# Mutations in a helical minibinder against the HERC2 DOC domain

The target is the DOC domain of the probable E3 ubiquitin-protein ligase HERC2 from Drosophila melanogaster. The site comprises a helix near the end of the target chain, the loop leading into it and the neighbouring surface.

Target sequence: TSATLPSLGDSCSQMPPSDLIEDWSRCIRSLTVSSNEAAAKHLLNGSNQPWQSCSSGPCRHWIRLELHDRILVHSLTLKVSPEDHSHMPSLLEIRVGDCVDSLKEYTWIPVPAGASRVLLMQQVPTYYPWVEVVVKQCQNNGIQCKIHGIKFVGRRQQPDLQHILANAQFLASEYSAGV

Starting binder, 76 residues in three helices: SSPAEERFRPALDIVIERLVEEGYPVEEAIELAEQLGERFIAAGPGLSPEKALEIFERALEEAIEEDRERRRRRNQ

Modelled complex:
């Protein structure tokens, strides 16, 4: 009745995507937001329904991703809508780090008024357990933001095969010398 | 094809499977397994296939951890 999809490991010559992971649940351990947690699920479920931040206080609007071990960011894209007017972001800060309490600036990204997708990160070579998207400004000085989705493509961190071979050779030699 | 290579074949098949599970292309996994076999044979007759597999698993884990440590130092 159903077709079995080929394993990713079986298609090495036509598409070297064996290390790419499009299923967000295999890449993202947790997603948290600065406000309106009930709507956070819309960011990853592909529905295009927005997450809208609350307007209380001196709000720093953010979305935090905790990545699974050894998952690198291949691409991270934010979906926005110019029809959101003052709720559309205009300036984003991407923060990364090993500990959620000590995140550091990765980059700042201006968002043009007509944009519908914003590439935030691409082909990141360093593992960061935490990635945070901070909305620094909204269009027309808006104080709330709407985000219509996040697209995450992960890449499995894989050590160089020669490094594995060198380690194995060393350990095998060590074992033989001790025997 | 050699008797020494046949001795390690079951362990090297497991190595290939493990590397494919880690996401390496199957051709690269096979090539590494062949290279590992050469090293295990060179280590001498006292190295069992079971121990060789343990060495591989430890070698993989150490490579992952060393790479993680290098990245951590670079990010400071």
């Amino acid at each position: 009745t159903s077709a079995t999809l080929p394993s990713l490991g079986d298609s090495c010559s036509q598409m070297p995507p064996s290390d790419l992971i499009e299923d967000w649940s295999r890449c993202i351990r947790s997603l948290t937001v600065s406000s309106n947690e009930a709507a956070a699920k819309h960011l990853l479920n592909g529905s295009n329904q927005p997450w809208q931040s609350c307007s209380s206080g001196p709000c720093r609007h953010w979305i935090r991703l905790e990545l699974h071990d050894r998952i690198l960011v291949h691409s991270l894209t934010l979906k926005v809508s110019p029809e959101d007017h003052s709720h559309m972001p205009s300036l984003l800060e991407i923060r990364v780090g090993d500990c959620v309490d000590s995140l550091k600036e990765y980059t700042w990204i201006p968002v043009p008024a007509g944009a519908s997708r914003v590439l935030l990160m691409q082909q990141v070579p360093t593992y960061y357990p935490w990635v945070e998207v901070v909305v620094k400004q909204c269009q027309n000085n808006g104080i709330q933001c709407k985000i219509h989705g996040i697209k995450f493509v992960g890449r499995r961190q894989q050590p160089d095969l020669q490094h594995i071979l060198a380690n194995a050779q060393f350990l095998a030699s060590e074992y033989s010398a001790g025997v | 094809s050699s008797p020494a290579e046949e001795r390690f074949r079951p362990a090297l098949d497991i190595v290939i499977e493990r590397l494919v599970e880690e996401g390496y292309p199957v051709e690269e996994a096979i090539e590494l397994a062949e290279q590992l076999g050469e090293r295990f044979i060179a280590a001498g007759p006292g190295l069992s296939p079971e121990k060789a597999l343990e060495i591989f698993e430890r070698a993989l884990e150490e490579a992952i951890e060393e790479d993680r440590e290098r990245r951590r130092r670079r990010n400071q």

All structures and binding outcomes here are computed predictions, and none is an experimental measurement. Each trial mutates the parent, the best design so far, and is compared with it. Mutations always refer to the binder and are carried forward only where stated.

## Trial 1: L47I+K51E+I64L

L47I+K51E+I64L is predicted to impair binding severely. In the parent, L47 and K51 rest against target Y175, while I64 meets target R70 and P159 at the opposite end of the site. The mutant cannot be placed reliably, so its contacts offer no explanation.

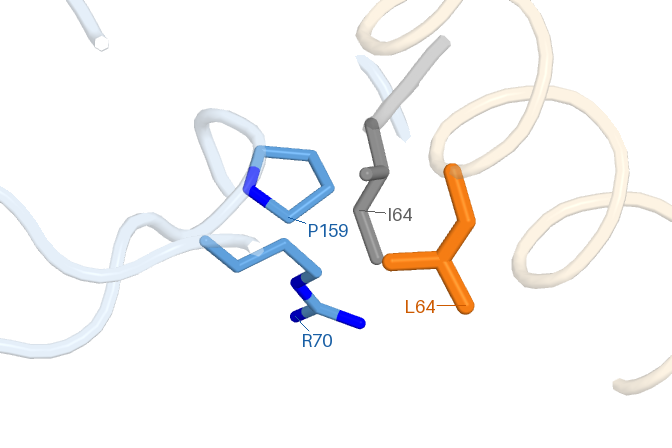
I64L beside target R70 and P159, with the old side chain in gray, the new one in orange and target residues in blue. Dashes in these pictures mark polar contacts in a single prediction; a bond that most other predictions lack is treated as absent in the text.

## Trial 2: R68Y

With R68Y, predicted binding is essentially unchanged. The helix 3 arginine forms a salt bridge with target D69 but lies near the like-charged target R70. Tyrosine gives up both attraction and repulsion and lies against target Y127, changes that may cancel.

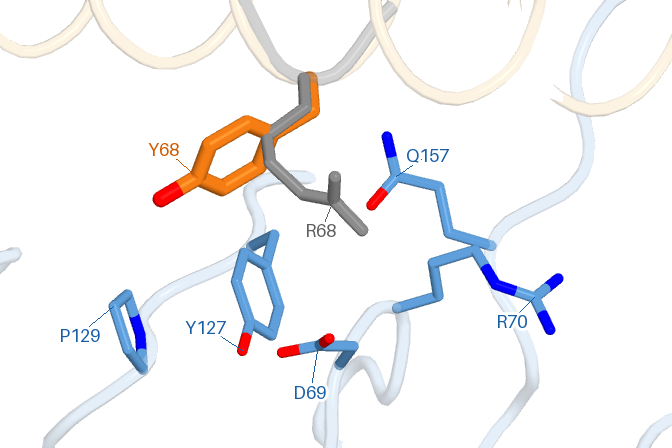
R68Y with target D69, R70 and Y127.

## Trial 3: P3I+L60A+I64E

P3I+L60A+I64E comes out about level in the prediction. Position 3 has no steady target contact, and A60 still reaches target I164. E64 gains a salt bridge to target R70 as binder E22 loses its own, suggesting that one acid merely replaces another.

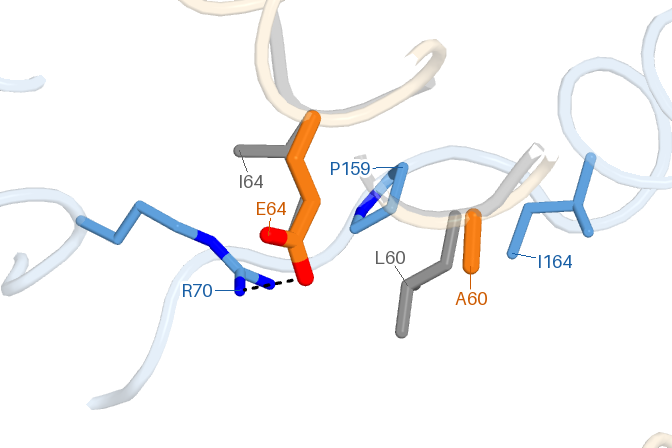
I64E and L60A with target R70, P159 and I164.

## Trial 4: A63T+E66S+D67N

A63T+E66S+D67N is expected to leave affinity much the same. In helix 3, T63 keeps alanine's packing and adds a hydrogen bond to target N167, but the binder A59 backbone loses its bond to that residue. S66 gives up target H163, and position 67 stays peripheral. Gains and losses may offset each other.

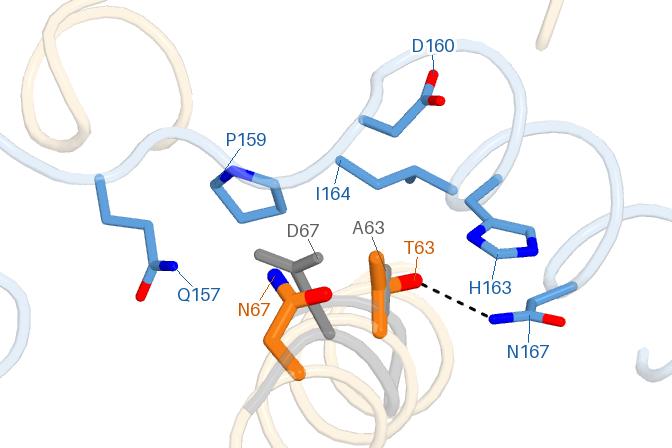
A63T and D67N with target Q157, P159, H163 and N167.

## Trial 5: E22R+I55M+A63L

The E22R+I55M+A63L variant is predicted to bind more weakly. Reversing the charge at position 22, in helix 1, moves its salt bridge from target R70 to target D19. I55 spans target A168, L171 and A172, whereas methionine retains only L171. The bulkier L63 keeps its partners, but the pose shifts, and any of the three mutations could be responsible.

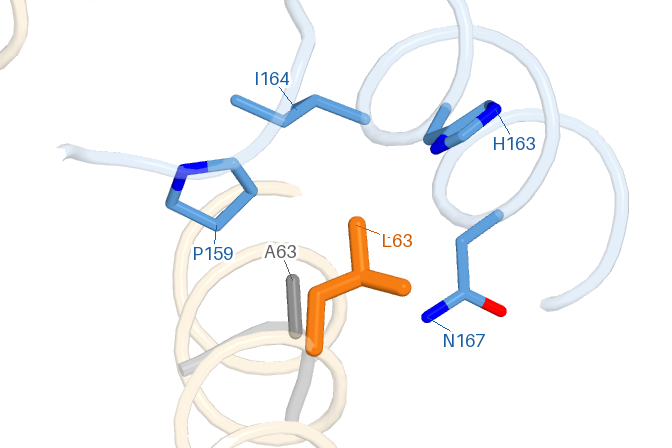
A63L with target P159, H163 and I164, the old binder superimposed on the new pose.

## Trial 6: E28L+L32I+I64D

Predicted binding is reduced by E28L+L32I+I64D. Both new helix 2 side chains touch target L5 and L161. D64 pairs with target R70 but no longer covers target P159, and binder A63 and F56 lose packing on target P159 and I164, respectively. The added contacts apparently fail to compensate for this looser hydrophobic centre.

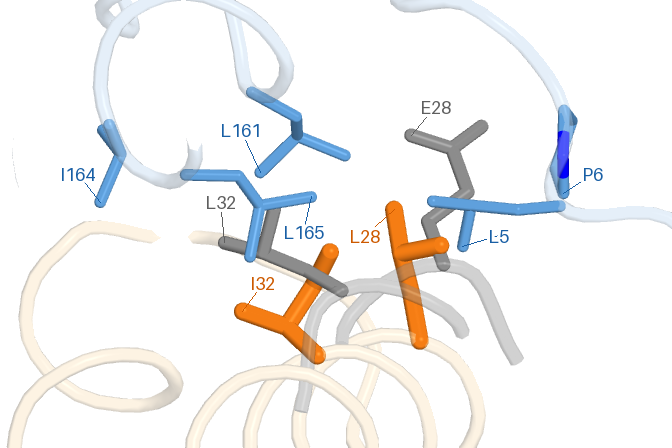
L32I and E28L with target L5, P6, L161 and L165.

## Trial 7: F40A+E62R+R71N

F40A+E62R+R71N makes little difference to predicted binding. F40 only grazes target A172, so alanine forfeits little direct contact. R62 settles against target N167, while N71 keeps the hydrogen bond to target Q157 but loses packing on target T126.

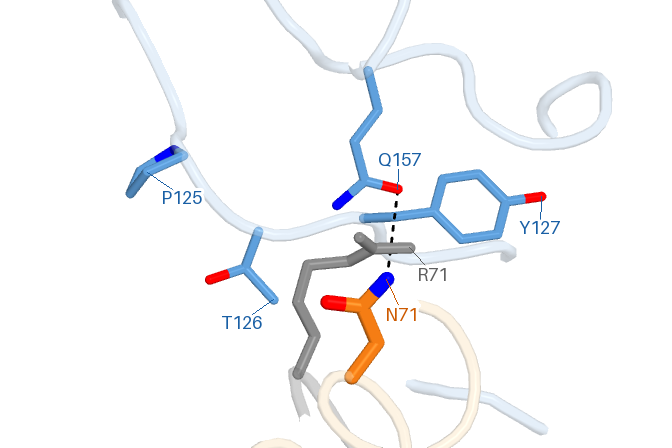
R71N with target T126, Y127 and Q157.

## Trial 8: P3I+A63T+R71E

P3I+A63T+R71E comes out slightly ahead in the prediction and becomes the parent. The T63 hydroxyl bonds to target N167, and binder E66 switches from target H163 to N167 as well. E71 stays against target T126 without arginine's bond to target Q157, and I3 makes no lasting contact. P3I and A63T each appeared in a neutral trial, so the gain may reflect R71E or the combination.

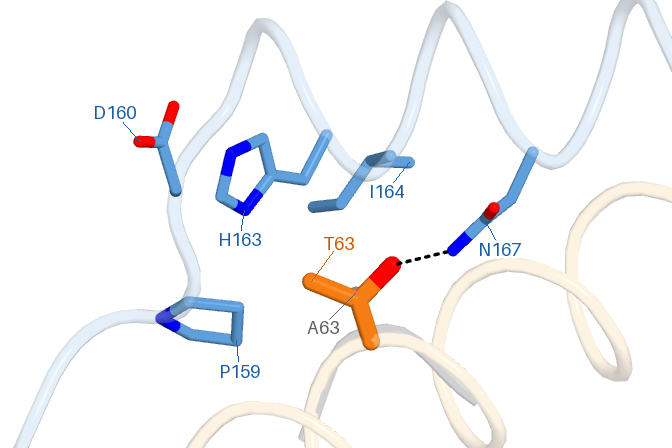
A63T with target P159, H163, I164 and N167.

## Trial 9: R39V+E71N+N75K

Predicted binding holds steady with R39V+E71N+N75K. In helix 2, V39 still touches target Q169 but loses the hydrogen bond to it and the packing on target L165. N71 makes only glancing contacts, and K75 drops the bonds to target D98 and K104. New bonds from binder E5 and R9 to target T4 and S7 may compensate.

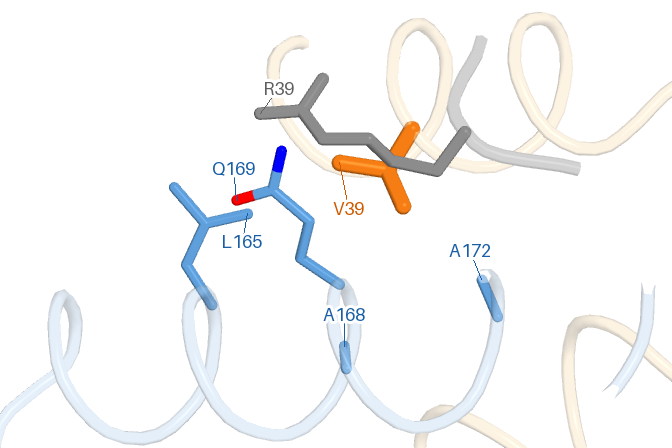
R39V with target L165 and Q169.

## Trial 10: D67Q

D67Q is expected to enhance affinity and is carried forward. The helix 3 aspartate skims target P159, D160 and H163, while glutamine only brushes target Q157, so no firm new contact explains the gain. Removing a negative charge near target D160 plausibly relieves repulsion, although D67N brought no net benefit within the trial 4 combination.

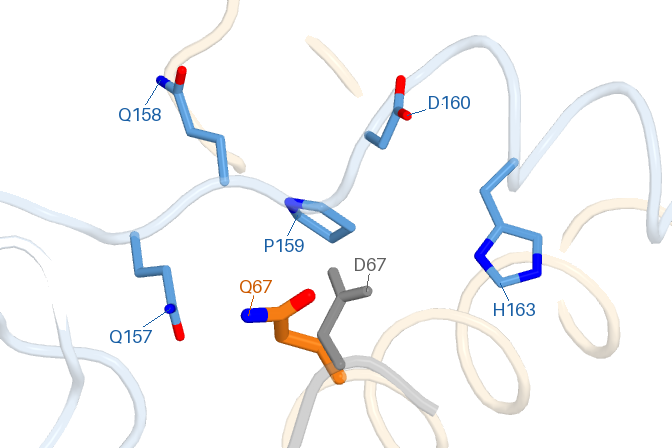
D67Q with target Q157, P159, D160 and H163.

## Trial 11: G23N

G23N leaves predicted binding about where it was. This residue, in the loop after helix 1, bonds to target Q158 through its backbone, which asparagine does just as glycine did.

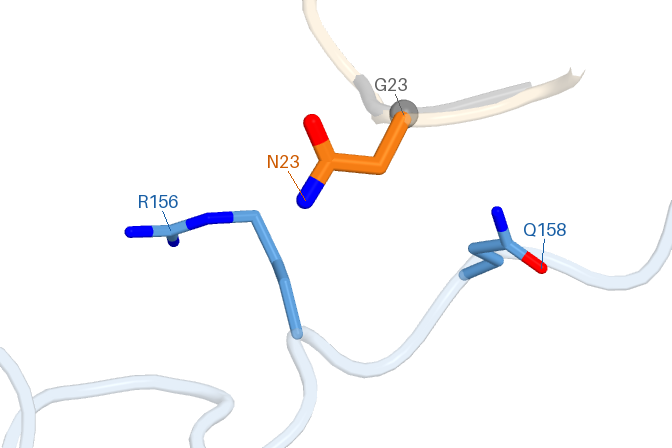
G23N with target R156 and Q158.

## Trial 12: L36M

The L36M variant is predicted to bind about as tightly as the parent. The longer methionine in helix 2 keeps target L165 and reaches target A168. Binder L32 meanwhile loses target L165, so packing seems to be redistributed with no net gain.

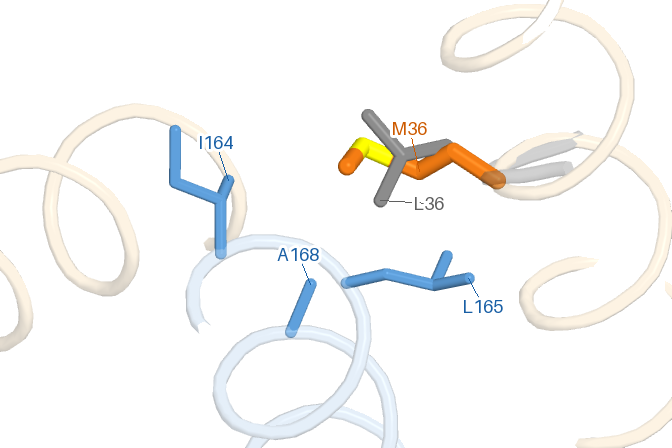
L36M with target I164, L165 and A168.

## Trial 13: E62M+T63S+E71R

E62M+T63S+E71R is expected to reduce affinity. M62 gains packing on target N167 and L171, and R71 trades hydrogen bonds to target Y127 and Q157 for a salt bridge with target D98. S63 still bonds to target N167, but its packing moves from target H163 and I164 to P159. Loss of threonine's methyl group may matter, though it is not tested alone.

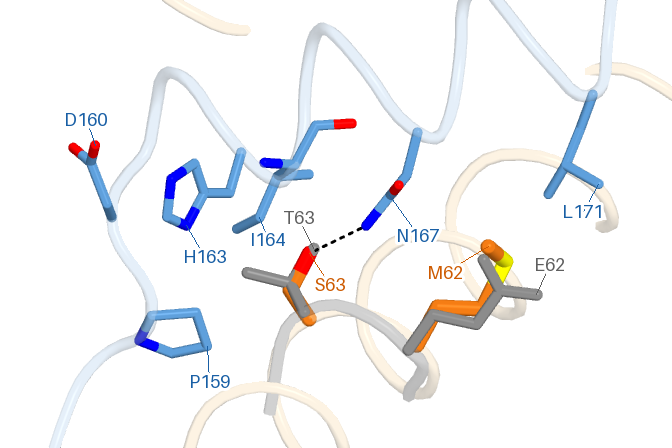
T63S and E62M with target H163, I164, N167 and L171.

## Trial 14: I41V+T63A+E66R

I41V+T63A+E66R comes out behind in the prediction. Positions 63 and 66 both lose their hydrogen bonds to target N167, and A63 rests on target P159 instead of H163 and I164. Position 41 has no steady target contact in either form, making the helix 3 changes the likelier cause.

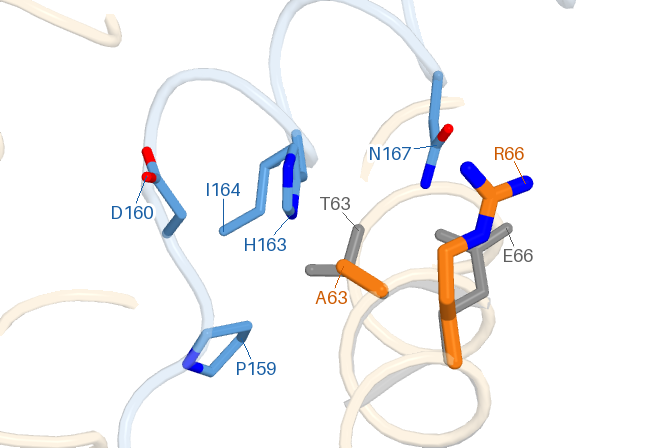
T63A and E66R with target P159, H163, I164 and N167.

## Trial 15: P25E+S48T+E66R

For P25E+S48T+E66R, predicted binding is effectively unchanged. Of the two loop residues, E25 reaches target M15 and T48 stays unengaged. R66 lies against target H163, and neither it nor T63 bonds to target N167. This tolerance suggests that the preceding two setbacks owe more to threonine's packing than to those bonds.

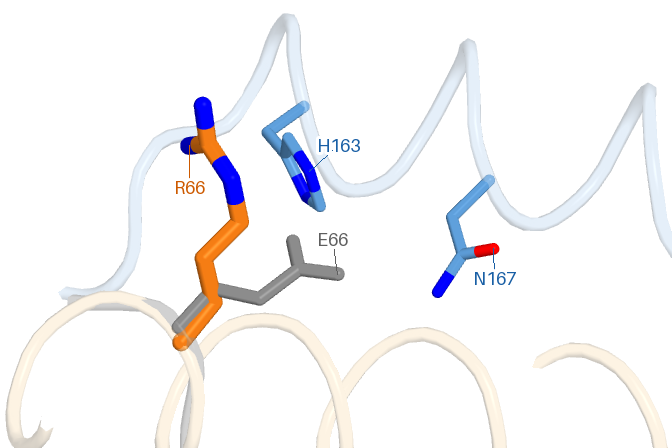
E66R with target H163 and N167.

## Trial 16: G23N+L32A+G37A

G23N+L32A+G37A is predicted to improve binding slightly and becomes the parent. N23 keeps its backbone bond and now touches target D19. The smaller A32 releases target L165 but retains target L161, which binder L19 also reaches. A37 has no steady target contact, but may stabilize helix 2 better than glycine. G23N alone was neutral, so the helix 2 mutations probably contribute.

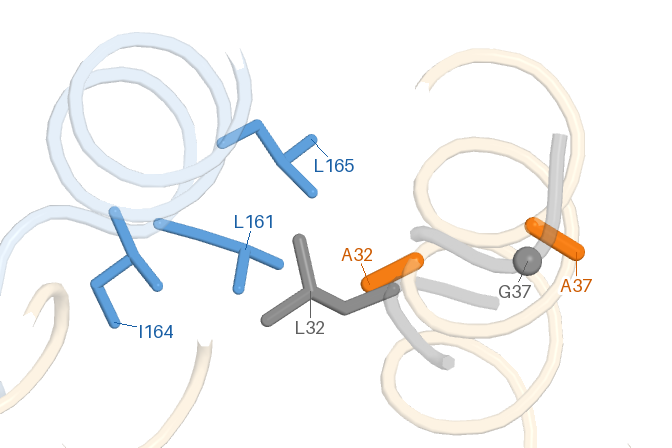
L32A and G37A with target L161, I164 and L165.

## Trial 17: E31D+I55V+E71G

E31D+I55V+E71G falls far behind in the prediction. V55 keeps isoleucine's partners and adds target Y175, position 31 stays off the interface, and G71 loses the bond to target Q157. Binder R39, T63 and E66 also lose contacts with the target helix. These changes hardly explain so large a drop, but all three substitutions lower helix propensity and might destabilize the binder.

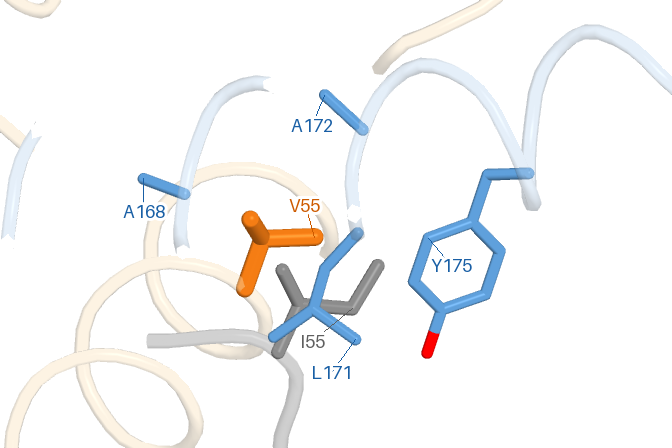
I55V with target A168, L171, A172 and Y175.

## Trial 18: N23L+L47N+L60F

N23L+L47N+L60F is predicted to impair binding. L23 spreads onto target I21 and R156, and F60 extends to target R70, but the polar N47 no longer covers target Y175. The loss of that hydrophobic contact, or crowding by the larger side chains, may outweigh the additions.

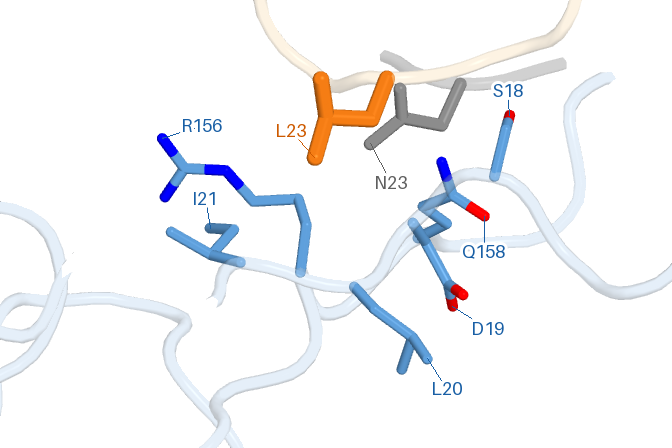
N23L with target S18, D19, I21, R156 and Q158.

## Trial 19: E22K+I55M+I64E

With E22K+I55M+I64E, the design is predicted to bind far more weakly. K22 loses the salt bridge to target R70 and the backbone bond to target Q158. Unlike in trial 3, E64 supplies no replacement bridge, and M55 also loses target A168. Weakening both ends of the site together may explain the size of the effect.

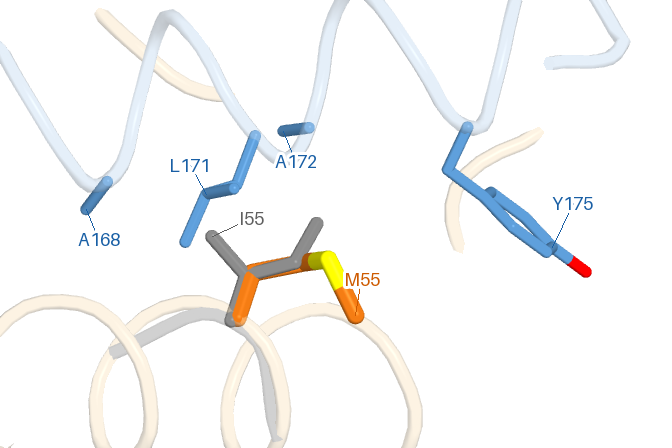
I55M with target A168, L171 and A172, the old binder superimposed on the new pose.

## Final design: P3I+G23N+L32A+G37A+A63T+D67Q+R71E

The best design combines the mutations of trials 8, 10 and 16. It comes out far ahead of the starting binder in the prediction, with moderate confidence in the modelled interface.

Final sequence: SSIAEERFRPALDIVIERLVEENYPVEEAIEAAEQLAERFIAAGPGLSPEKALEIFERALEETIEEQRERERRRNQ

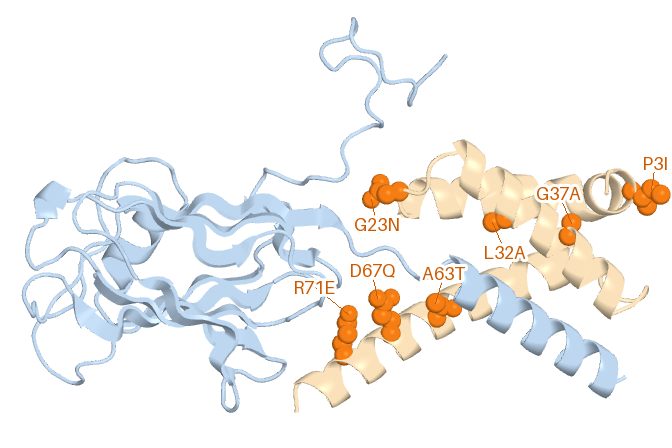
The final complex, with the target in pale blue, the binder in pale orange and side chains that differ from the start as orange spheres.

## What the target wants from a binder

The predictions favor a hydrophobic face along the target helix. Binder L19, Y24 and A32 cover target L161, binder L36 meets target L165, and binder F56 and L60 meet target I164. Farther along, binder I55 spans target A168, L171 and A172, and binder L47 and K51 rest on target Y175.

Around this face, they favor an acid at binder position 22 opposite target R70, and a backbone at positions 22 and 23 that can bond to target Q158. Threonine suits position 63, apparently by combining compact packing with a hydroxyl. Neutral glutamine in place of aspartate at 67 is the only gain traced to a single mutation.

The predictions argue against a positive charge at binder position 22, shrinking T63, replacing L47 or I55, and adding residues that weaken the helices, although each warning rests on combined mutations. Extra peripheral contacts do not reliably improve predicted binding, particularly when central packing is lost.